An arginine on one strand of a biotin/lipoyl attachment domain-containing protein from Pseudomonadota is the centrepiece of this site, contacted by both chains of an antibody Fv. The structures and binding outcomes described here come from computer prediction, not measurement.

Target: MMDVAVPADVWQDVEPGTEALVEAWLVKEGDRVKAGQVLAKVVIIKANVELTAPAAGVVDRILVAAEETFKAGQPLVRLRPTG

Starting antibody: VH: EVQLQESGPSLVKPSQTLSLTCSVTGDSVTNGIWSWIRKFPGNKLEYMGYILDDGDAYYHPSLKSRISITRDTSKNQYYLQLNSVTTEDTATYYCASYFLDVWGAGTTVTVSS VL: DIVLTQSPATLSVTPGDSVSLSCRASQSVRDELHWYQQKSHESPRLLIKYVDELVSGIPSRFSGSGSGTDFTLSINSVETEDFGMYFCQQDDEEPSTFGGGTKLEIK

In silico complex, binder last:
Amino acid sequence: MMDVAVPADVWQDVEPGTEALVEAWLVKEGDRVKAGQVLAKVVIIKANVELTAPAAGVVDRILVAAEETFKAGQPLVRLRPTG
Amino acid sequence: EVQLQESGPSLVKPSQTLSLTCSVTGDSVTNGIWSWIRKFPGNKLEYMGYILDDGDAYYHPSLKSRISITRDTSKNQYYLQLNSVTTEDTATYYCASYFLDVWGAGTTVTVSS
Amino acid sequence: DIVLTQSPATLSVTPGDSVSLSCRASQSVRDELHWYQQKSHESPRLLIKYVDELVSGIPSRFSGSGSGTDFTLSINSVETEDFGMYFCQQDDEEPSTFGGGTKLEIK
Repeated sequence: MMDVAVPADVWQDVEPGTEALVEAWLVKEGDRVKAGQVLAKVVIIKANVELTAPAAGVVDRILVAAEETFKAGQPLVRLRPTG
Repeated sequence: EVQLQESGPSLVKPSQTLSLTCSVTGDSVTNGIWSWIRKFPGNKLEYMGYILDDGDAYYHPSLKSRISITRDTSKNQYYLQLNSVTTEDTATYYCASYFLDVWGAGTTVTVSS
Repeated sequence: DIVLTQSPATLSVTPGDSVSLSCRASQSVRDELHWYQQKSHESPRLLIKYVDELVSGIPSRFSGSGSGTDFTLSINSVETEDFGMYFCQQDDEEPSTFGGGTKLEIK
């Protein structure tokens, strides 16, 4: 199983401890995804960021629901890699 | 409501191929990911493998050389084939949904001369 | 392969007792730990997913806890229908594996 988080470089100019928001999930648990597929839309200090799949796989578990907040490095979704 | 039911022979001779069918009702076999699990005498469970919604399958490494999981979308069924069986393949075989929240009733297969 | 060790192998109790069943993993499985019940001549039944998420339709006397390598299934006030086998399963790393089970039996 692979945890997926917003890449660290997206946070480089963000004050430590800042929380971001999951605006919406574009996939659900059990969905098959491709590498680079957009999984969710998130908001970090009014910037819109797309969370993408690092590899092809199956969505195992959504760890942070839509309209919930998260911190840098926090996993948002877990994938079962396929391929 | 999704329901799963195994079918196939209850007795298979050593060195032969074990072939089982899982009939899926209440959903399309193409709308999910489907598993085979077996339970040996002595209550040992083994996850055998699964088939994806596009027909690709993934297998337990110890079985990879002799297992095949396939499907027939027109019959809404998926299948287990286990080649070169021995008495150690004697078990109750279950089909189940990907998250293992729906299980078939199980079918007991004995491998014996 | 990740080995799941369940203890005790057999647990003899009287209805109304509260019990805890242990599952230990040979390495961290994070929260990818699930619990199943299997009664005689029945299929396994998912009780708890992801350590502590009670499945819809499962009585609230069942609960789960733990993290990483050490996990517990608890039954508060065992009922006669609860006797049978209990298995843990990890799905963090392929192949998915099951524990050897705990038999819950009447004393």

Numbering runs sequentially along each chain, not by an antibody convention. That arginine is target R80, which shares the site with R32, R61, R78, the acidic D60 and the hydrophobic V58. Each mutant is compared with the parent sequence, meaning the best design so far.

## Mutant 1

Does the light-chain D91->L mutant gain or lose predicted affinity?

Result: It loses predicted affinity. D91 forms a salt bridge with target R80, despite lying near the like-charged target D60. Leucine rests against R80 and hydrogen-bonds to it through its backbone, but cannot pair with its charge. The bridge seems worth more than relief from repulsion.

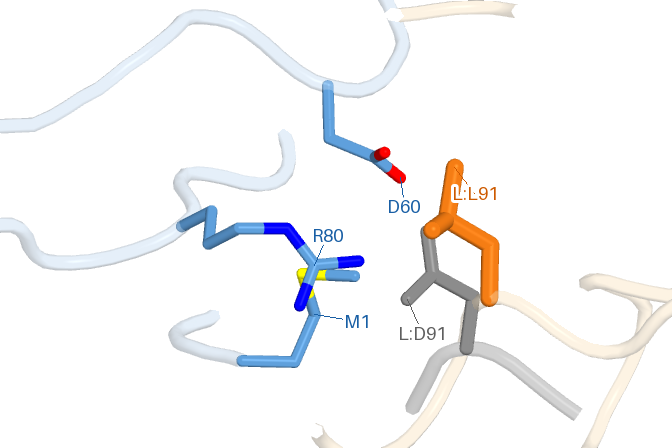
Light-chain D91->L beside target M1, D60 and R80, with the old side chain gray, the new one orange and target residues blue. Throughout, dashed lines are the polar contacts of just the one model drawn; the description keeps to bonds found in a majority of the models.

## Mutant 2

Does light-chain D31->N enhance modelled binding?

Result: No, it reduces modelled binding. D31 forms salt bridges with target R61 and R78, whereas asparagine only hydrogen-bonds to R78. The residues are similar in shape, so the missing charge is the likely cause.

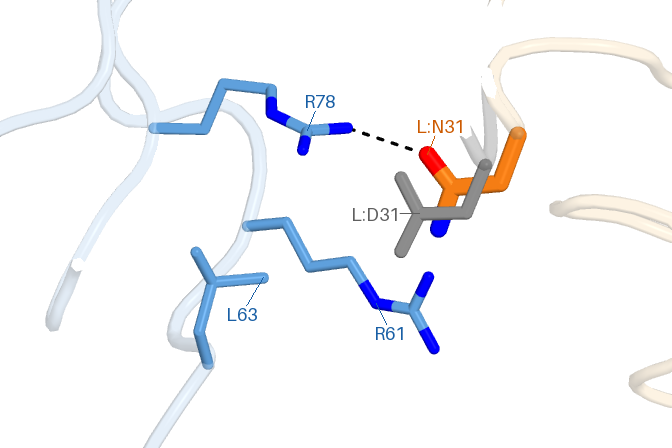
Light-chain D31->N with target R61, L63 and R78.

## Mutant 3

Would heavy-chain Y50->E with L52->Y be predicted to mature affinity?

Result: No, predicted affinity stays about flat. Y50 lies against target R80, while glutamate finds no steady partner. Tyrosine at 52 keeps leucine's contact with target R32 but not T82. These losses do not explain the level outcome, and the substitutions' separate effects are hidden.

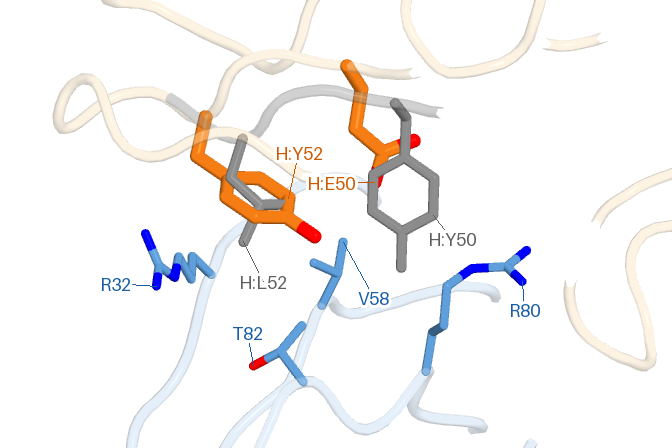
Heavy-chain Y50->E and L52->Y with target R32, V58, R80 and T82.

## Mutant 4

Does heavy-chain Y50->F tend to improve or spoil computed binding?

Result: It improves computed binding, and this mutant becomes the parent sequence. Both rings lie against target R80. Tyrosine's hydroxyl makes no hydrogen bond to the target, so removing it may spare the cost of burying a polar group.

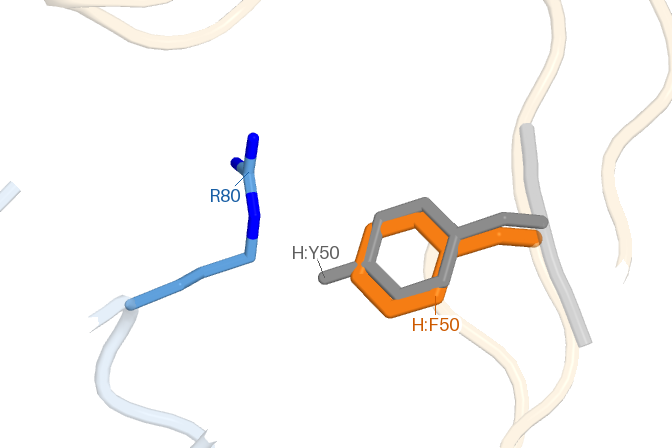
Heavy-chain Y50->F with target R80.

## Mutant 5

Is light-chain V55->L expected to gain or lose affinity?

Result: Neither; expected affinity is essentially unchanged, and V55 stays. Neither side chain makes steady contact with the target, which probably explains why the extra carbon matters so little.

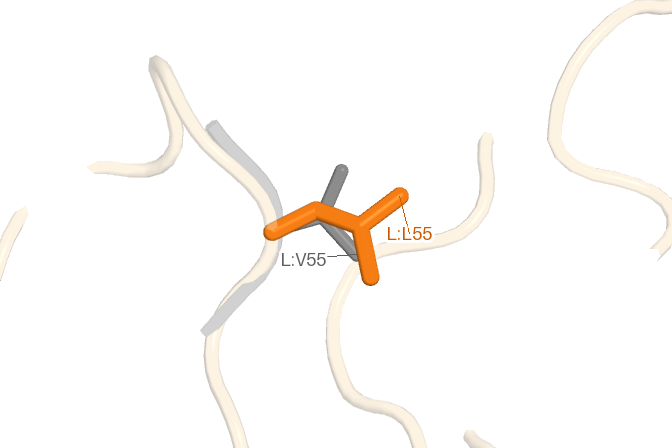
Light-chain V55->L, with no target residue near enough to draw.

## Mutant 6

Is light-chain Y50->R predicted to enhance binding?

Result: No, it reduces predicted binding. This tyrosine hydrogen-bonds to the backbone and side chain of target D60 and leans on R61. Arginine still touches R61 but gives up those bonds and puts positive charge beside positive charge, both plausible costs.

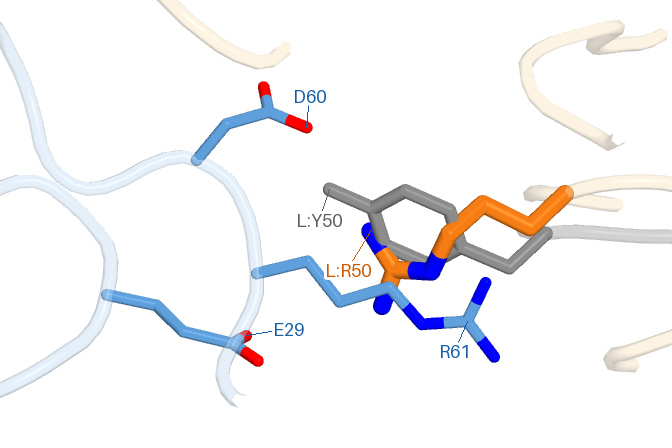
Light-chain Y50->R with target E29, D60 and R61.

## Mutant 7

Would heavy-chain I33->V count as affinity-maturing in the model?

Result: No, it erodes modelled affinity. Isoleucine sits against target V58, while the shorter valine only grazes V58 and G30. Light-chain Y50 also loses its bond to the target D60 side chain. This hydrophobic contact appears to need isoleucine's reach.

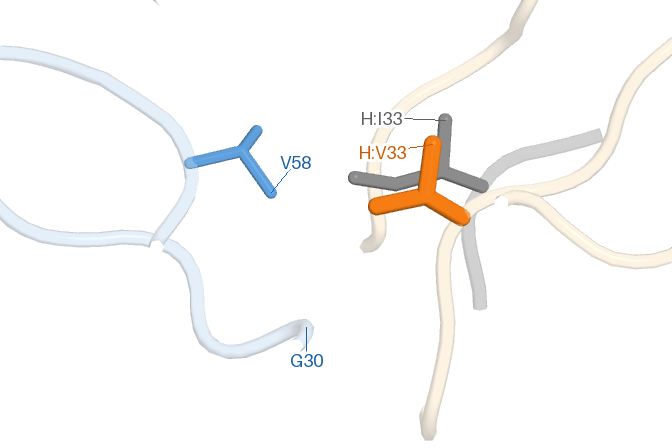
Heavy-chain I33->V with target G30 and V58.

## Mutant 8

Do heavy-chain L52->F and light-chain E32->S together improve or spoil predicted binding?

Result: They spoil predicted binding badly. Phenylalanine retains leucine's contacts with target R32 and T82 and adds V58. Serine reduces the salt bridge with target R78 to a hydrogen bond and no longer touches M1. The lost charge is a reasonable suspect, but either substitution could contribute.

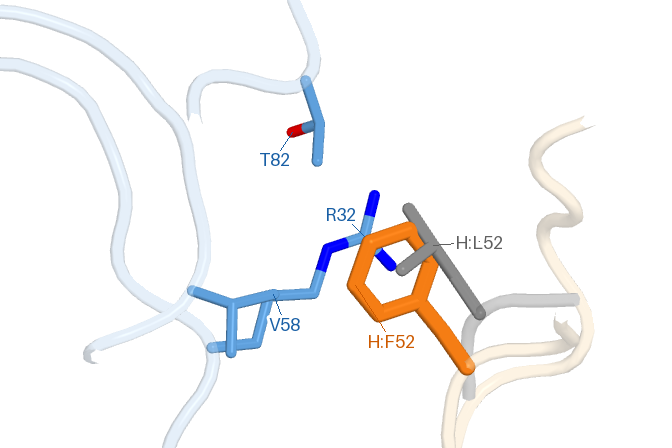
Heavy-chain L52->F with target R32, V58 and T82.

## Mutant 9

Does the heavy-chain D53->F, D54->M mutant gain or lose computed affinity?

Result: It loses a great deal of computed affinity. Both aspartates form salt bridges with target R32, and both replacements are hydrophobic. The mutant cannot be placed reliably, so its contacts are unknown. Stripping this much negative charge from around R32 may be responsible.

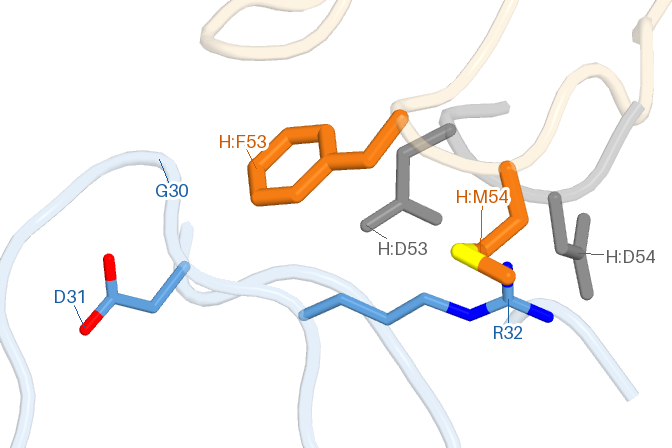
Heavy-chain D53->F and D54->M with target G30, D31 and R32.

## Mutant 10

Does light-chain D31->Q enhance predicted binding?

Result: No, it sharply reduces predicted binding. The salt bridges with target R61 and R78 vanish, and glutamine merely brushes R61. Both neutral amides fall short here, suggesting that charge matters; glutamine also lacks the hydrogen bond to R78 that asparagine makes.

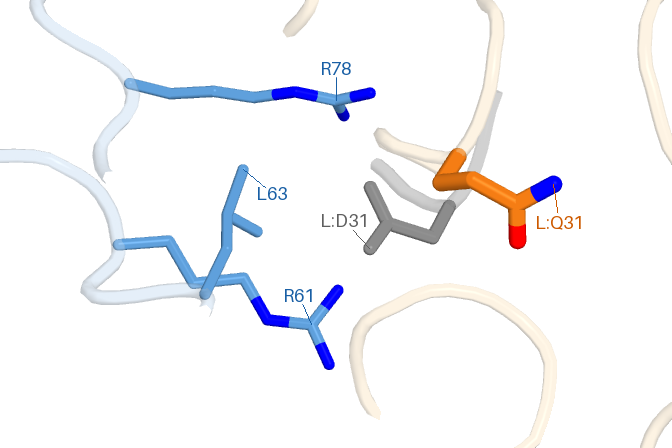
Light-chain D31->Q with target R61, L63 and R78.

## Mutant 11

Would heavy-chain D53->I with Y98->V be expected to mature affinity?

Result: No, it severely erodes expected affinity. In the parent sequence, D53 pairs with target R32, while Y98 lies across target V58 and R80 and hydrogen-bonds to R80. Isoleucine has no charge, and valine has neither ring nor hydroxyl. No trustworthy binding arrangement emerges, and the blame cannot be divided.

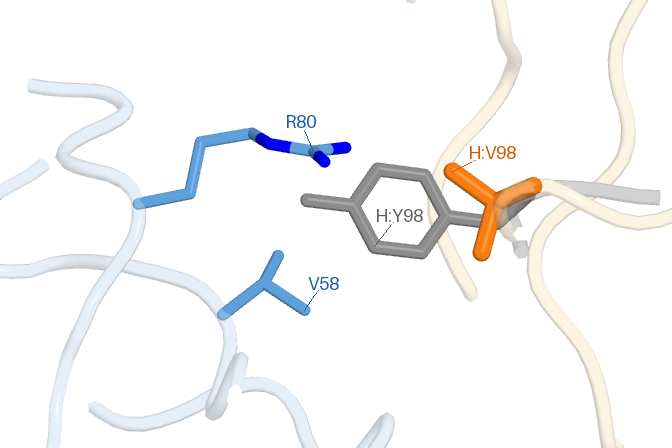
Heavy-chain Y98->V with target V58 and R80.

## Mutant 12

Does light-chain E32->Y tend to improve or spoil modelled binding?

Result: It greatly spoils modelled binding. Tyrosine touches target R78 and hydrogen-bonds to D3, but lacks glutamate's salt bridge with R78. Across the interface, the heavy chain loses contacts with target T82 and the bridge from its D53 to target R32, suggesting that the antibody shifts. Both replacements tried here remove the charge, and both mutants fare poorly.

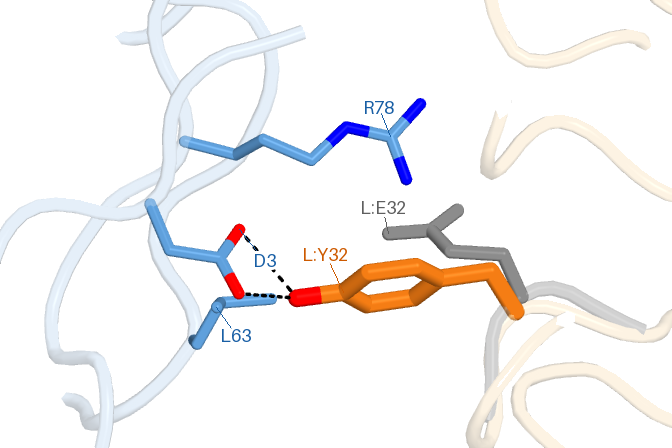
Light-chain E32->Y with target D3, L63 and R78, the old binder laid onto the new pose.

## Mutant 13

Is light-chain D92->E predicted to gain or lose affinity?

Result: It gains predicted affinity and becomes the parent sequence. Either residue makes a backbone-to-backbone hydrogen bond with target M1. Elsewhere, heavy-chain L52 parts from target T82, and light-chain R30 loses its bond to M1. The contacts do not explain the gain.

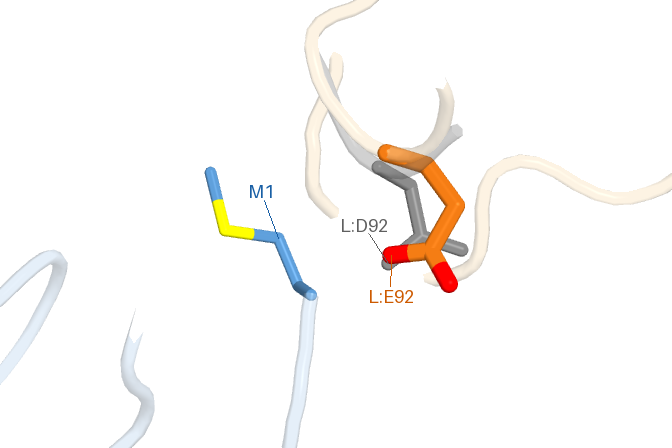
Light-chain D92->E with target M1.

## Mutant 14

Do heavy-chain V29->I and D54->E together enhance computed binding?

Result: Yes, they enhance computed binding, and both enter the parent sequence. Position 29 has no steady target contact before or after. E54 lies along target R32 instead of forming a salt bridge, and heavy-chain D56 also loses a bridge to R32. Meanwhile, heavy-chain D53 nestles against R32 and light-chain Y50 against target D60. A closer fit may help, but neither substitution can be credited alone.

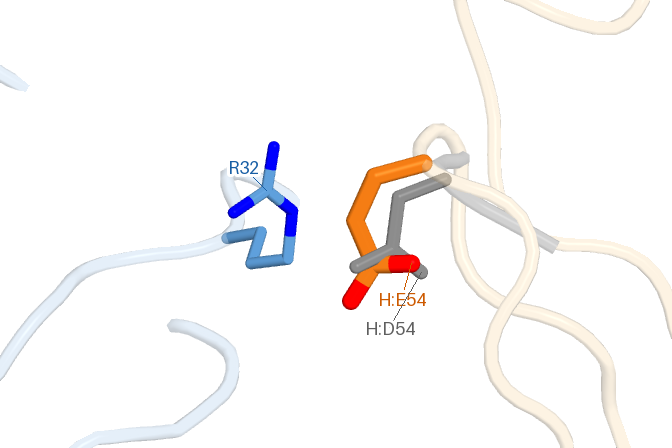
Heavy-chain D54->E with target R32.

## Mutant 15

Would heavy-chain D53->P be an affinity-maturing change in the prediction?

Result: No, predicted affinity stays about level, and D53 is kept. Proline still touches target R32 but cannot form a salt bridge, and heavy-chain E54 forms one instead. Neighbouring acids seem able to cover for each other, consistent with the steep decline when both are replaced.

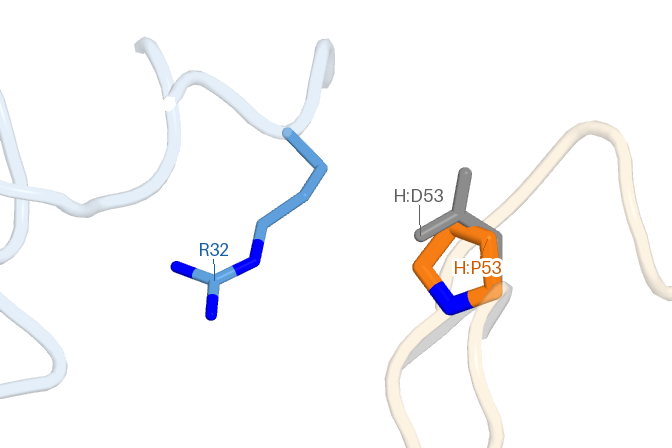
Heavy-chain D53->P with target R32.

## Mutant 16

Do heavy-chain L52->Y and light-chain V55->L together improve or spoil expected binding?

Result: They spoil expected binding. Leucine at 52 touches target R32, and tyrosine extends to V58 and T82 as well; position 55 remains out of contact. Heavy-chain E54 and D56 gain bridges to R32, but heavy-chain D53 loses its hold on R32 and heavy-chain F50 leaves target R80. Since V55->L alone is about neutral in an earlier parent sequence, tyrosine is the likelier cause.

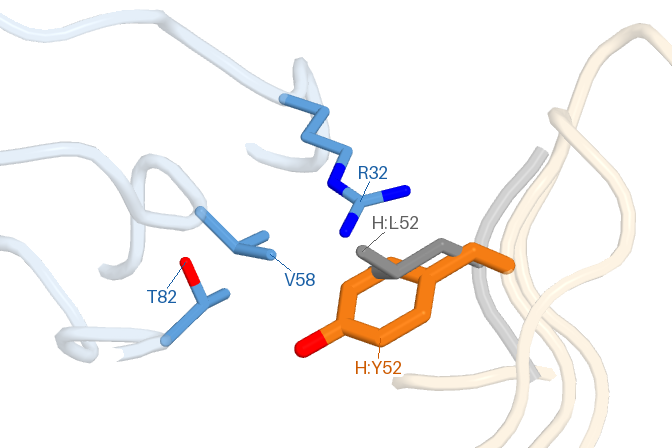
Heavy-chain L52->Y with target R32, V58 and T82.

## Mutant 17

Does heavy-chain L52->Y alone gain or lose modelled affinity?

Result: It loses modelled affinity. Tyrosine keeps the contact with target R32, adds a backbone hydrogen bond to it and reaches T82. However, heavy-chain D53 and E54 no longer lie snugly against R32, and heavy-chain Y58 loses its bond to the T82 backbone. The ring may crowd its neighbours in this parent sequence, although it is tolerated alongside Y50->E in mutant 3.

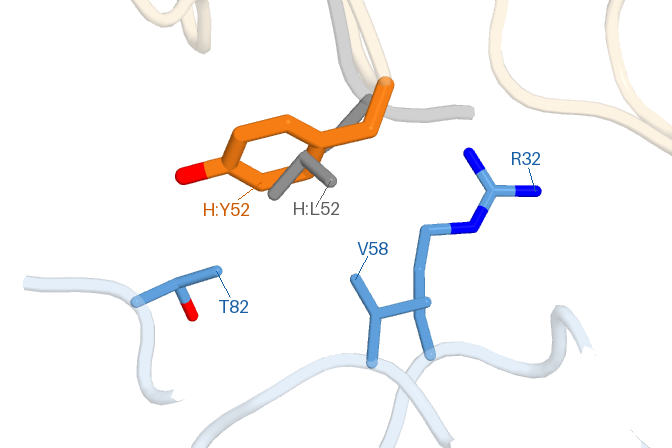
Heavy-chain L52->Y with target R32, V58 and T82.

## Mutant 18

Is light-chain Y50->V computed to enhance binding?

Result: No, it greatly reduces computed binding. Valine still touches target R61 but loses tyrosine's hydrogen bonds and close fit with D60. New contacts from heavy-chain F99 to target D60 and heavy-chain E54 to target R32 do not compensate. Arginine forfeits the same bonds, suggesting that they are central to this tyrosine's value.

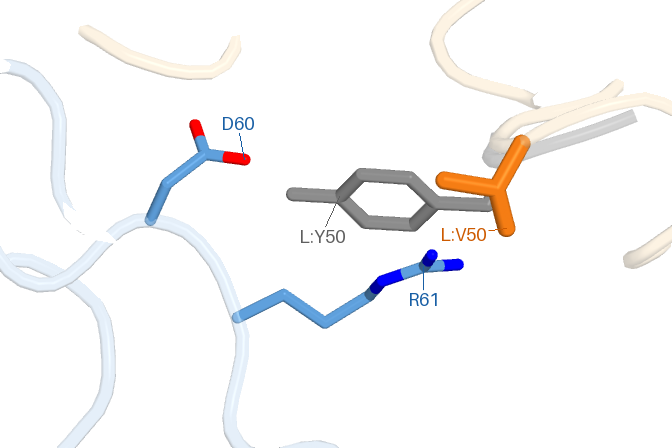
Light-chain Y50->V with target D60 and R61.

## The resulting antibody

The best design is mutant 14, carrying heavy-chain V29->I, Y50->F and D54->E with light-chain D92->E. It is predicted to bind far better than the starting antibody, and its interface is modelled with confidence.

Final antibody: VH: EVQLQESGPSLVKPSQTLSLTCSVTGDSITNGIWSWIRKFPGNKLEYMGFILDEGDAYYHPSLKSRISITRDTSKNQYYLQLNSVTTEDTATYYCASYFLDVWGAGTTVTVSS VL: DIVLTQSPATLSVTPGDSVSLSCRASQSVRDELHWYQQKSHESPRLLIKYVDELVSGIPSRFSGSGSGTDFTLSINSVETEDFGMYFCQQDEEEPSTFGGGTKLEIK

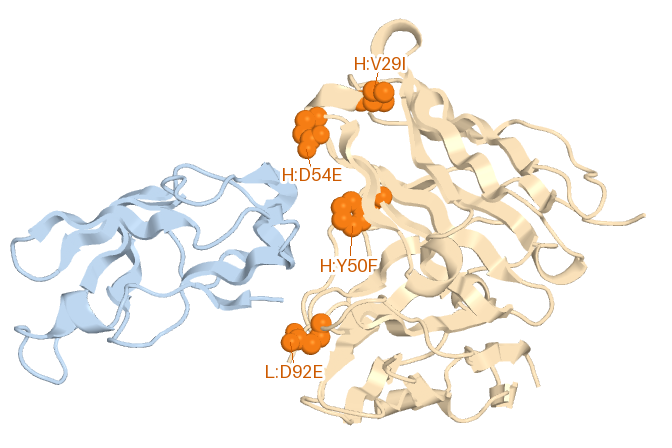
The final complex, with the target pale blue, the binder pale orange and side chains that differ from the start as orange spheres.

## What this target wants

The predictions favor acidic side chains facing the target's arginines: light-chain D31 for R61 and R78, light-chain E32 for R78, and light-chain D91 for R80. Light-chain E53 and E94 also pair with R61 and R80, respectively, but are untested. Target R32 appears to want an acid at heavy-chain 53 or 54, with some freedom over which forms the bridge.

Around these charges, the predictions favor phenylalanine at heavy-chain 50 against R80, isoleucine at heavy-chain 33 against V58, leucine at heavy-chain 52 against R32, and tyrosine at light-chain 50 bonding to D60. Heavy-chain Y98 spans V58 and R80 and looks worth keeping, though it is changed only in a pair. Glutamate is preferred at light-chain 92 for reasons that remain unclear.

The changes to avoid, by these predictions, are neutralizing light-chain D31, E32 or D91, replacing both acids at heavy-chain 53 and 54, placing positive charge beside target R61, and shrinking heavy-chain I33 or light-chain Y50. A ring at heavy-chain 52 brings no predicted gain in any mutant tried, even when it touches more of the target.